Biochemist: The target is the addiction module toxin RelE from Campylobacterales: MYKLDFFEEVESDLLALPQDVFEEANNYFKKYMEDPLKYSQKLFNKDDLNLEGYRKTYIANATYRIVIKVEDNITKIVEVVAVGKREDKEIYKEAYKRISINKSK

The starting nanobody, numbered sequentially like the target, is: QVQLQESGGGLVQPGGSLTLSCAASGYNSEIILEGWFRQAPGKENEGVAAIGTRDDSTTYADSVKGRFTISRDNAKDTVYLRMNSLKPEDTAIYYCASLSISIDENSVNLYWGQGTQVTVSS

The predicted pose of the binder on its target:
């Protein structure tokens, strides 16, 4: 089983979700603890956003995304990076920003 | 395992104040997020305020920023929403919510309270 962890910014992401999308996201959080690779797809370095090594899940008829990082080295950890609307790649831009800030800490 | 019980709702005049409470009961859960959501008749459920348990960060919807304050009393496992300068558009059922990780079950769960009515009317 994987330990589930969240970037601090995800708290505000979840507050902004419609209730049904929040409940669907939580169903995926449960699935990530079981098998995160089965329930997510790889992200790549694309459109000047290097998200290689991160993964995504489509929710709410592909109108929202969950962005995660899976660590499977010494400990098994799934880190939720961002949750939000896919519109105009805003979720991917936001995830990239959070990852960049987190690395500089 | 977590149960959430809201209290503190009621009828108040515009410009008035109320404080909502959300008492949690349960065992050995790491709380990721606690917050308040509301639903007015005929409208979508919307987030109002959230408080993080790791850094005590707070987040507010733009419509309530500056008027509402969320806080947590860890000794009582209770989250509060202090609502000042209430407006008719704040009329709604207010629900508390908790996203937590159960240590015993190794699972993540989203809990909702039953709701408390807030009515702001002259």
């Amino acid at each position: 089983m994987y330990k589930l962890d969240f970037f601090e910014e995800v708290e505000s992401d979840l507050l902004a979700l419609p209730q049904d999308v929040f409940e669907e996201a939580n169903n995926y959080f449960k699935k990530y603890m079981e098998d995160p690779l089965k329930y997510s797809q790889k992200l790549f370095n694309k459109d000047d956003l290097n998200l290689e090594g991160y993964r995504k899940t489509y929710i709410a008829n592909a109108t929202y995304r969950i962005v995660i990082k899976v660590e499977d080295n010494i400990t098994k950890i799934v880190e939720v990076v961002a949750v939000g609307k896919r519109e105009d790649k805003e979720i991917y831009k936001e995830a990239y920003k959070r990852i960049s800030i987190n690395k500089s800490k | 395992q977590v149960q959430l019980q809201e209290s503190g709702g009621g009828l108040v005049q515009p410009g008035g104040s109320l404080t909502l409470s959300c008492a949690a009961s349960g065992y050995n859960s790491e709380i990721i997020l606690e917050g308040w959501f509301r639903q007015a008749p005929g409208k979508e459920n919307e987030g109002v305020a959230a408080i993080g348990t790791r850094d005590d960060s707070t987040t507010y919807a733009d419509s309530v920023k500056g008027r509402f304050t969320i806080s947590r009393d860890n000794a009582k496992d209770t989250v509060y929403l202090r609502m000042n300068s209430l407006k008719p558009e704040d009329t709604a059922i207010y629900y508390c919510a908790s996203l937590s990780i159960s240590i015993d079950e190794n699972s993540v769960n989203l809990y909702w309270g039953q709701g408390t009515q807030v009515t702001v009317s002259s």

Structural biologist: Every structure and binding outcome here is computed rather than measured.

Biochemist: In the binder's CDR3, p.Leu99Arg replaces a leucine packed against target Phe6. Is this a stronger binder than the start, or a weaker one?

Structural biologist: A far weaker one, by prediction, with no reliable pose. A charged side chain probably suits that nonpolar contact poorly.

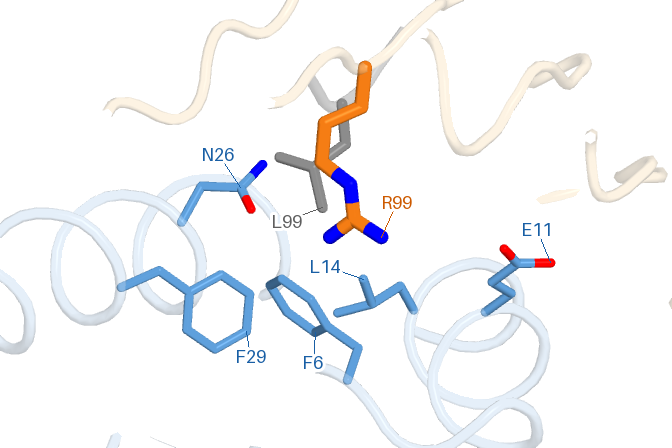
The p.Leu99Arg change near Phe6, Leu14 and Phe29, with the old side chain gray, the new one orange and target residues blue. These views use one predicted model apiece and draw its polar contacts as dashes; the text counts only contacts that most of the models share.

Biochemist: Next is p.Leu99Ser/p.Val108Asp. Leu99 meets target Phe6, and CDR3's Val108 sits against target Leu4, Phe29, Lys30 and Met33. Which ranks higher, this or the start?

Structural biologist: The start is predicted to bind far more strongly, and the variant's placement is uncertain. Two hydrophobic contacts presumably suffer, but their effects can't be separated.

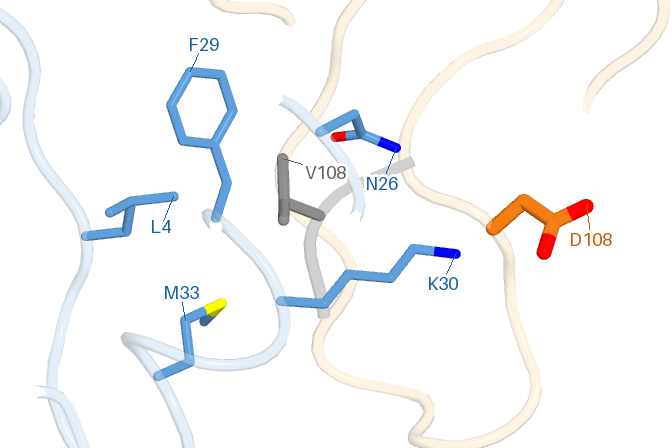
The p.Val108Asp change, laid onto the earlier pose, near target Leu4, Phe29 and Met33.

Biochemist: Does p.Val108Ser alone, at that same patch, bind more tightly?

Structural biologist: No, much less tightly in the model, with no dependable pose. Serine probably offers too little nonpolar surface.

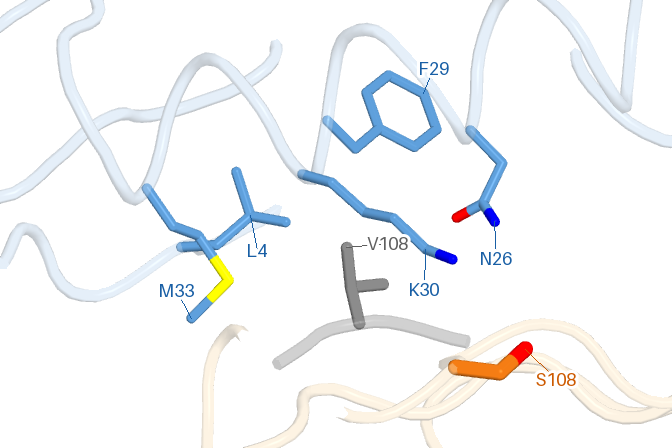
The p.Val108Ser change, laid onto the earlier pose, near target Leu4, Phe29 and Met33.

Biochemist: CDR2's Ala50 touches target Leu15, and CDR3's Leu110 lies against target Phe22, Glu23 and Asn26. Does p.Ala50Leu/p.Leu110Phe leave binding unchanged?

Structural biologist: No, predicted binding drops sharply, and the pose is unresolved. Either larger side chain might crowd the interface.

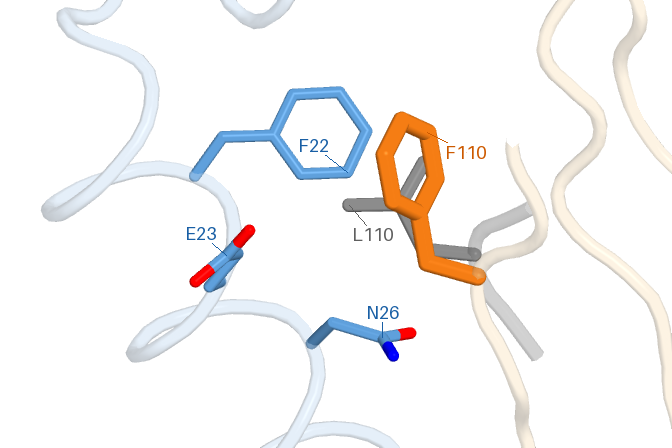
The p.Leu110Phe change beside target Phe22, Glu23 and Asn26.

Biochemist: CDR3's Asn106 only grazes target Met1 and Met33. After p.Asn106Gly, does the nanobody bind more or less avidly?

Structural biologist: Less avidly, the prediction suggests, with no trustworthy pose. Such faint contacts hardly explain it, though glycine may loosen the loop.

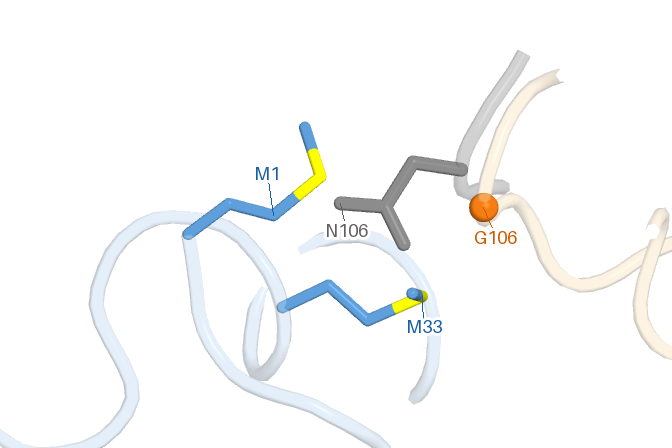
The p.Asn106Gly change near target Met1 and Met33.

Biochemist: Its neighbor Ser107 brushes target Met33. Does p.Ser107Thr make a stronger or weaker binder?

Structural biologist: A stronger one, as modelled, so it becomes the best design so far. Threonine only skims target Lys30 and Met33, so I suspect its branched side chain helps by steadying the loop.

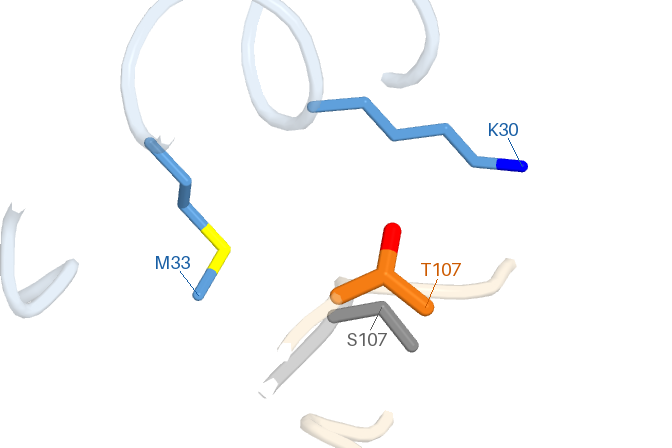
The p.Ser107Thr change near target Lys30 and Met33.

Biochemist: With Thr107 in place, p.Val108Ser again replaces the valine against target Leu4, Phe29, Lys30 and Met33. How does it rank?

Structural biologist: The best design so far is predicted to bind far more strongly. Serine hydrogen-bonds to target Asn26, while binder Ile101 and Asn106 pick up packing on target Phe6 and Met33, respectively. That apparently can't replace the valine's packing and a lost hydrogen bond from binder Asn109 to target Lys30.

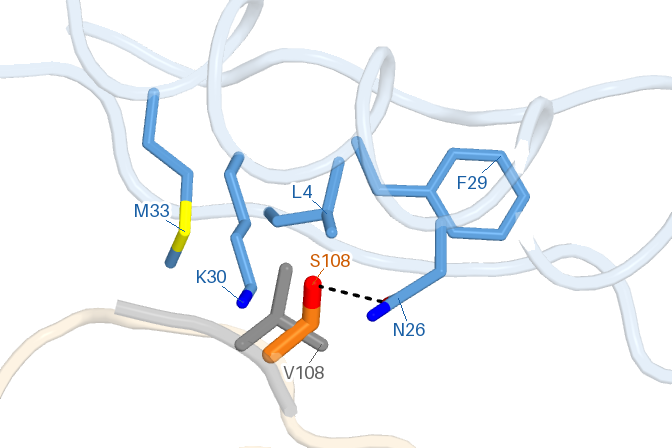
The p.Val108Ser change among target Leu4, Asn26, Phe29, Lys30 and Met33.

Biochemist: Does p.Leu99Phe, replacing the leucine on target Phe6, bind more tightly?

Structural biologist: No, less tightly, by prediction. The ring reaches target Phe6, Leu14, Phe22 and Phe29, and binder Asn106 gains target Met33. But binder Val108 loses Met33, and the Asn109 bond to target Lys30 goes. The extra bulk may displace the rest of CDR3.

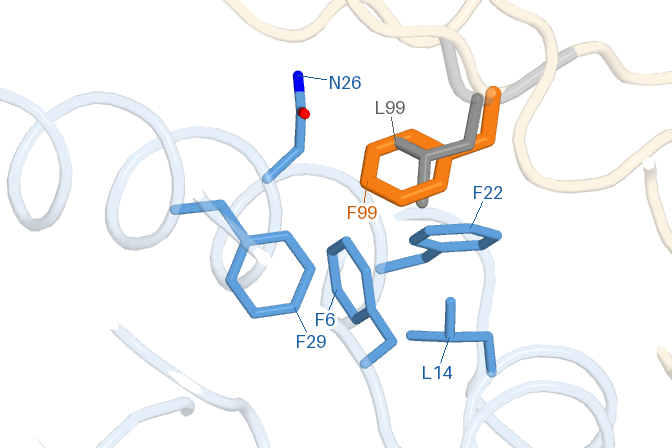
The p.Leu99Phe change among target Phe6, Leu14, Phe22 and Phe29.

Biochemist: Does p.Leu110Ala, trimming the leucine against target Phe22, Glu23 and Asn26, leave binding unchanged?

Structural biologist: No, computed binding falls steeply, and no pose is convincing. Alanine is probably too short to cover that stretch of helix.

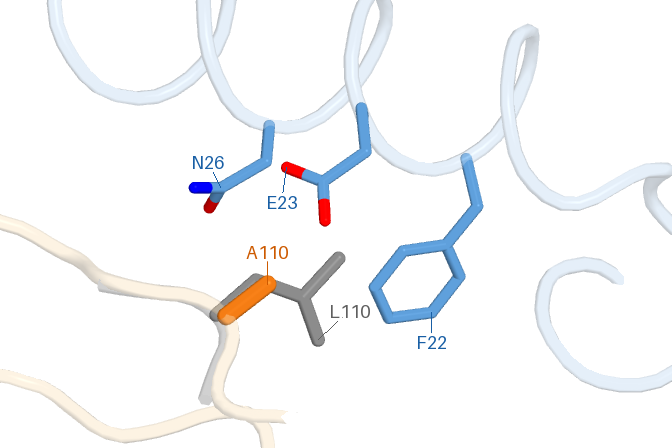
The p.Leu110Ala change beside target Phe22, Glu23 and Asn26.

Biochemist: The backbone of CDR2's Gly52 hydrogen-bonds to target Glu11. Is binding more or less avid after p.Gly52Arg?

Structural biologist: Far less avid, the model suggests, with no settled pose. The target is acidic here, but there may be no room for arginine where the backbone approaches so closely.

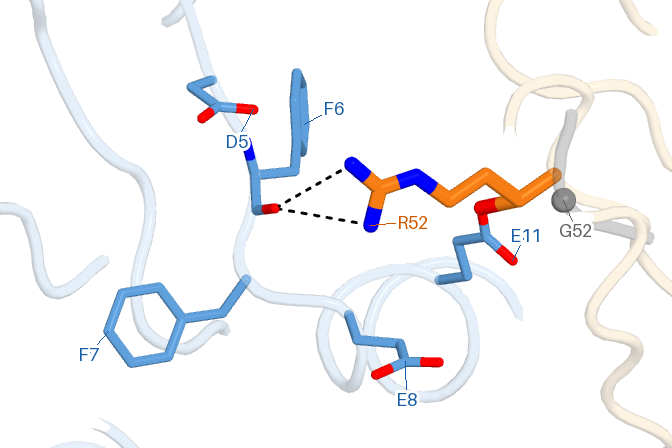
The p.Gly52Arg change near target Asp5, Glu8 and Glu11.

Biochemist: Thr107 lightly touches target Lys30 and Met33. Is p.Thr107Gly stronger or weaker?

Structural biologist: Much weaker, by prediction, and it can't be placed reliably. Threonine beats serine and glycine trails threonine badly, which fits a need for loop stiffness.

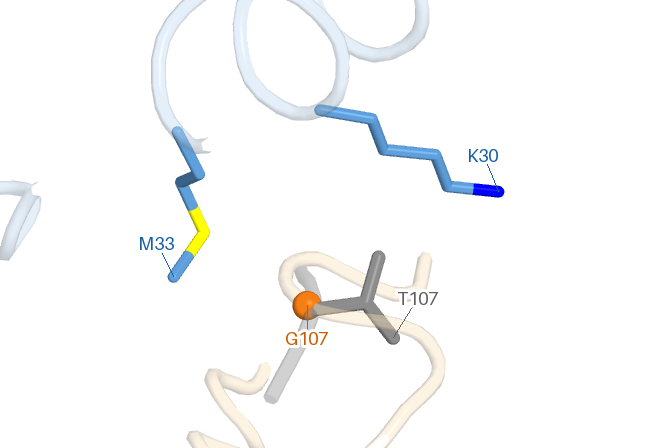
The p.Thr107Gly change near target Lys30 and Met33.

Biochemist: In CDR1, Ile32 rests on target Phe6 and Leu33 on target Glu11. Rank p.Ile32Val/p.Leu33Met against the best design so far.

Structural biologist: The variant appears stronger in the prediction, and both changes carry forward. Valine keeps Phe6, while methionine keeps Glu11 and adds target Leu14. Its flexible reach may help, but neither change is tested alone.

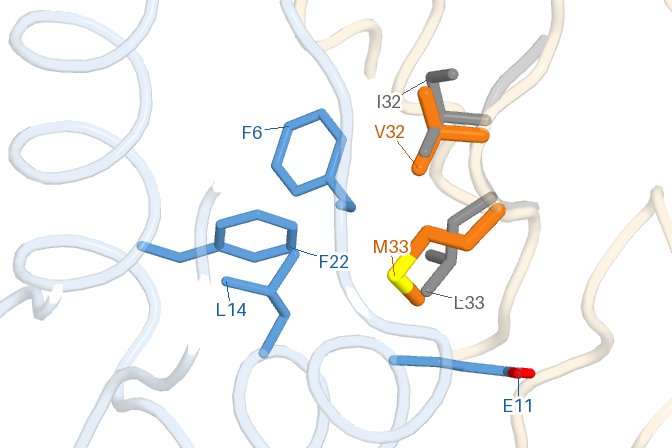
The p.Ile32Val/p.Leu33Met changes near target Phe6, Glu11 and Leu14.

Biochemist: Gly52 has its backbone bond to target Glu11, and Asn106 now packs against target Met1. Does p.Gly52Ser/p.Asn106Gly bind more tightly?

Structural biologist: No, far less tightly as computed, and in a different pose. Ser52 makes no lasting contact, and Gly106 just skirts target Leu4, Lys30 and Met33. Losing both original contacts may matter, though I can't apportion the effect.

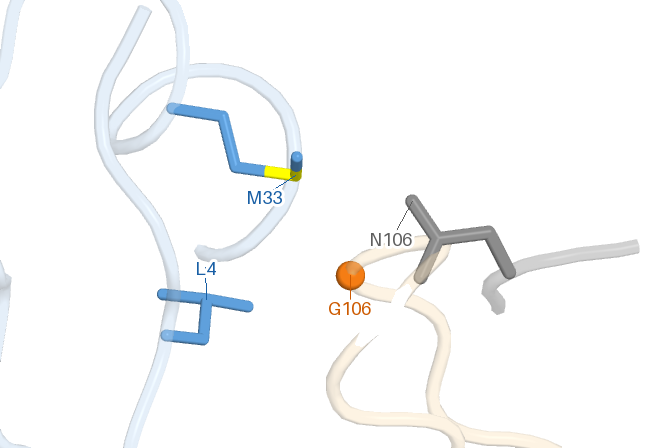
The p.Asn106Gly change near target Leu4 and Met33, with the old binder laid onto the new pose.

Biochemist: CDR2's Thr53 has no consistent contact with the target. Does p.Thr53Gly leave binding unchanged?

Structural biologist: No, predicted binding goes up, making this the best design so far. Glycine scarcely reaches target Glu11, so contacts don't explain it. Perhaps the loop turns more easily.

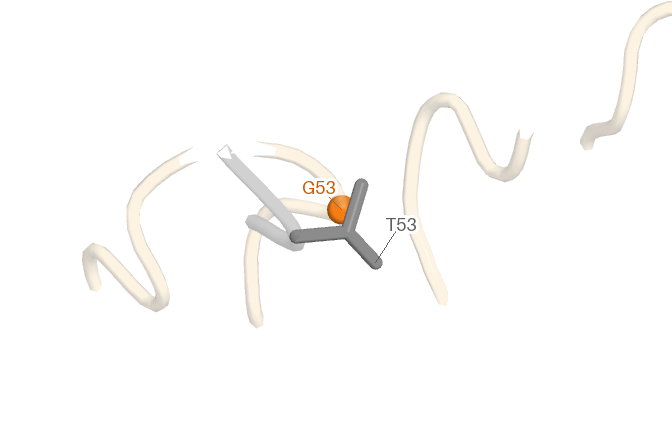
The p.Thr53Gly change, with no target residue close enough to draw.

Biochemist: Val108 now adds a backbone hydrogen bond to target Lys30 to its usual packing. Does p.Val108Ser bind more or less avidly here?

Structural biologist: Less avidly, it seems from the model. Serine bonds to target Asn26 through both side chain and backbone, but the packing goes, as do the Lys30 bonds from binder positions 108 and 109. Again, polar bonds seem a poor trade for hydrophobic fit.

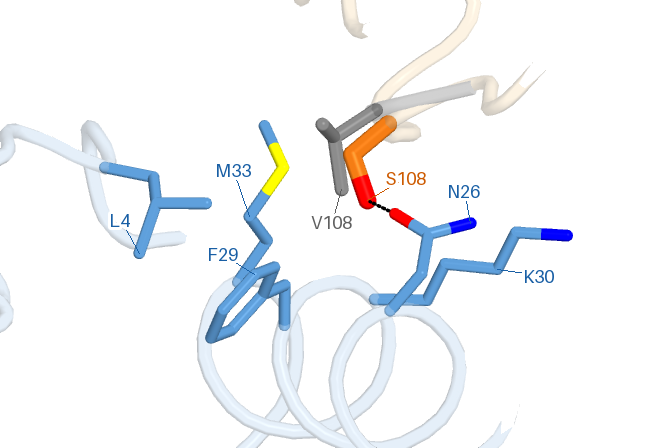
The p.Val108Ser change near target Asn26, Phe29 and Lys30.

Biochemist: CDR3's Ile101 packs against target Leu4. Does p.Ile101Val give a stronger or weaker binder?

Structural biologist: A weaker one, as predicted. Valine makes only glancing contact with target Leu4 and Met33, and binder Val108 and Asn109 lose their bonds to target Lys30. Isoleucine's extra carbon may help seat the whole loop.

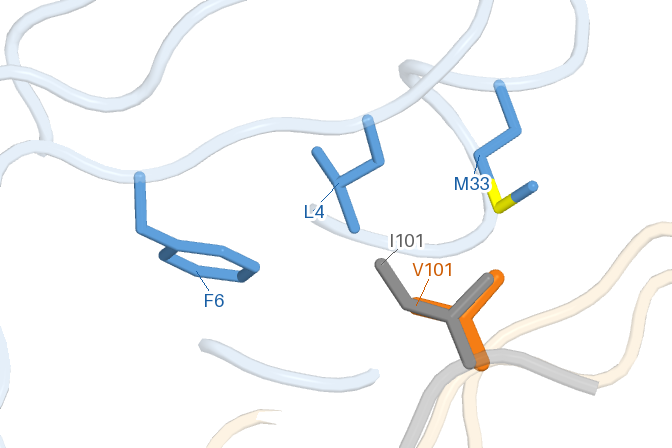
The p.Ile101Val change near target Leu4, Phe6 and Met33.

Biochemist: Gly52 now just brushes target Glu11, while Val108 holds its patch and its bond to target Lys30. How does p.Gly52Ser/p.Val108Ser rank?

Structural biologist: The best design so far binds more strongly in the model. The serines bond to target Glu11 and Asn26, respectively, and binder Asp55 is no longer close to the like-charged Glu11. But binder Ser57 loses its Glu11 bond, and Leu99 loses target Phe6. The loss of Val108 could suffice to explain the drop, leaving Ser52's effect unclear.

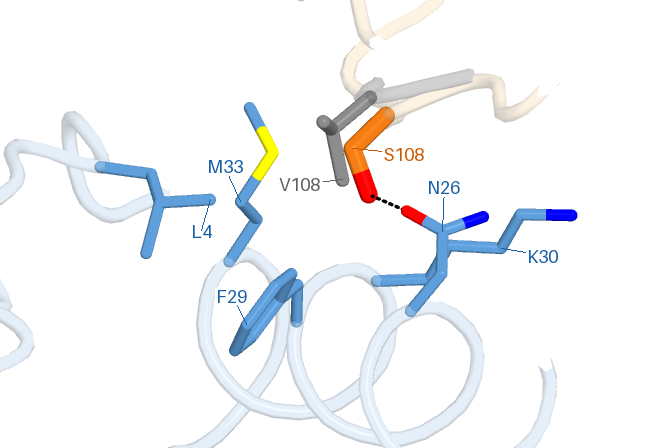
The p.Val108Ser change near target Leu4, Asn26 and Phe29.

Biochemist: Does p.Leu110Val, shortening the leucine against target Phe22, Glu23 and Asn26, bind more tightly?

Structural biologist: No, less tightly, by prediction. Valine keeps Phe22 and Asn26 but loses Glu23, and binder Val108 loses its backbone bond to target Lys30. As with alanine, reach seems to be lacking.

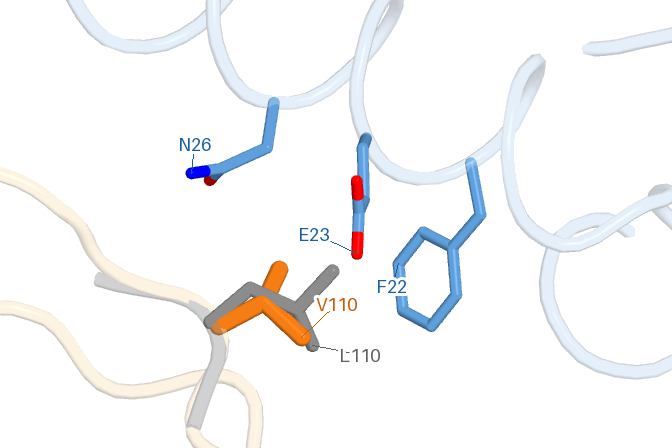
The p.Leu110Val change beside target Phe22, Glu23 and Asn26.

Biochemist: Which design is best overall?

Structural biologist: The one carrying p.Ile32Val/p.Leu33Met/p.Thr53Gly/p.Ser107Thr. It has a confidently modelled interface and is predicted to bind far better than the start: QVQLQESGGGLVQPGGSLTLSCAASGYNSEIVMEGWFRQAPGKENEGVAAIGGRDDSTTYADSVKGRFTISRDNAKDTVYLRMNSLKPEDTAIYYCASLSISIDENTVNLYWGQGTQVTVSS

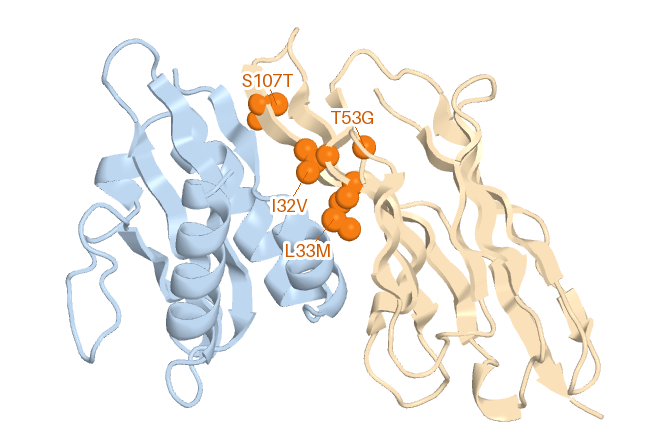
The final complex, with the target pale blue, the binder pale orange and side chains that differ from the start as orange spheres.

Biochemist: What does this target want from a binder?

Structural biologist: The predictions favor well-fitted aliphatic side chains in CDR3: Leu99 on target Phe6, Ile101 on Leu4, Val108 against Leu4, Phe29, Lys30 and Met33, and Leu110 along Phe22, Glu23 and Asn26. Hydrogen bonds from binder positions 108 and 109 to target Lys30 often vanish in weaker designs. They also favor binder Asn106, Thr107, Gly53 and the Val32 and Met33 pair.

Binder framework residues Phe37, Asn45 and Trp112 together cover target Leu15, Gln19 and Phe22, and binder Arg54 forms a salt bridge with target Asp5, though none of these is varied.

The predictions argue against arginine at binder positions 52 or 99, phenylalanine at 99, serine at 108, glycine at 106 or 107, and shorter side chains at 101 or 110. Extra contacts at one position appear worth little if the rest of CDR3 loses its fit.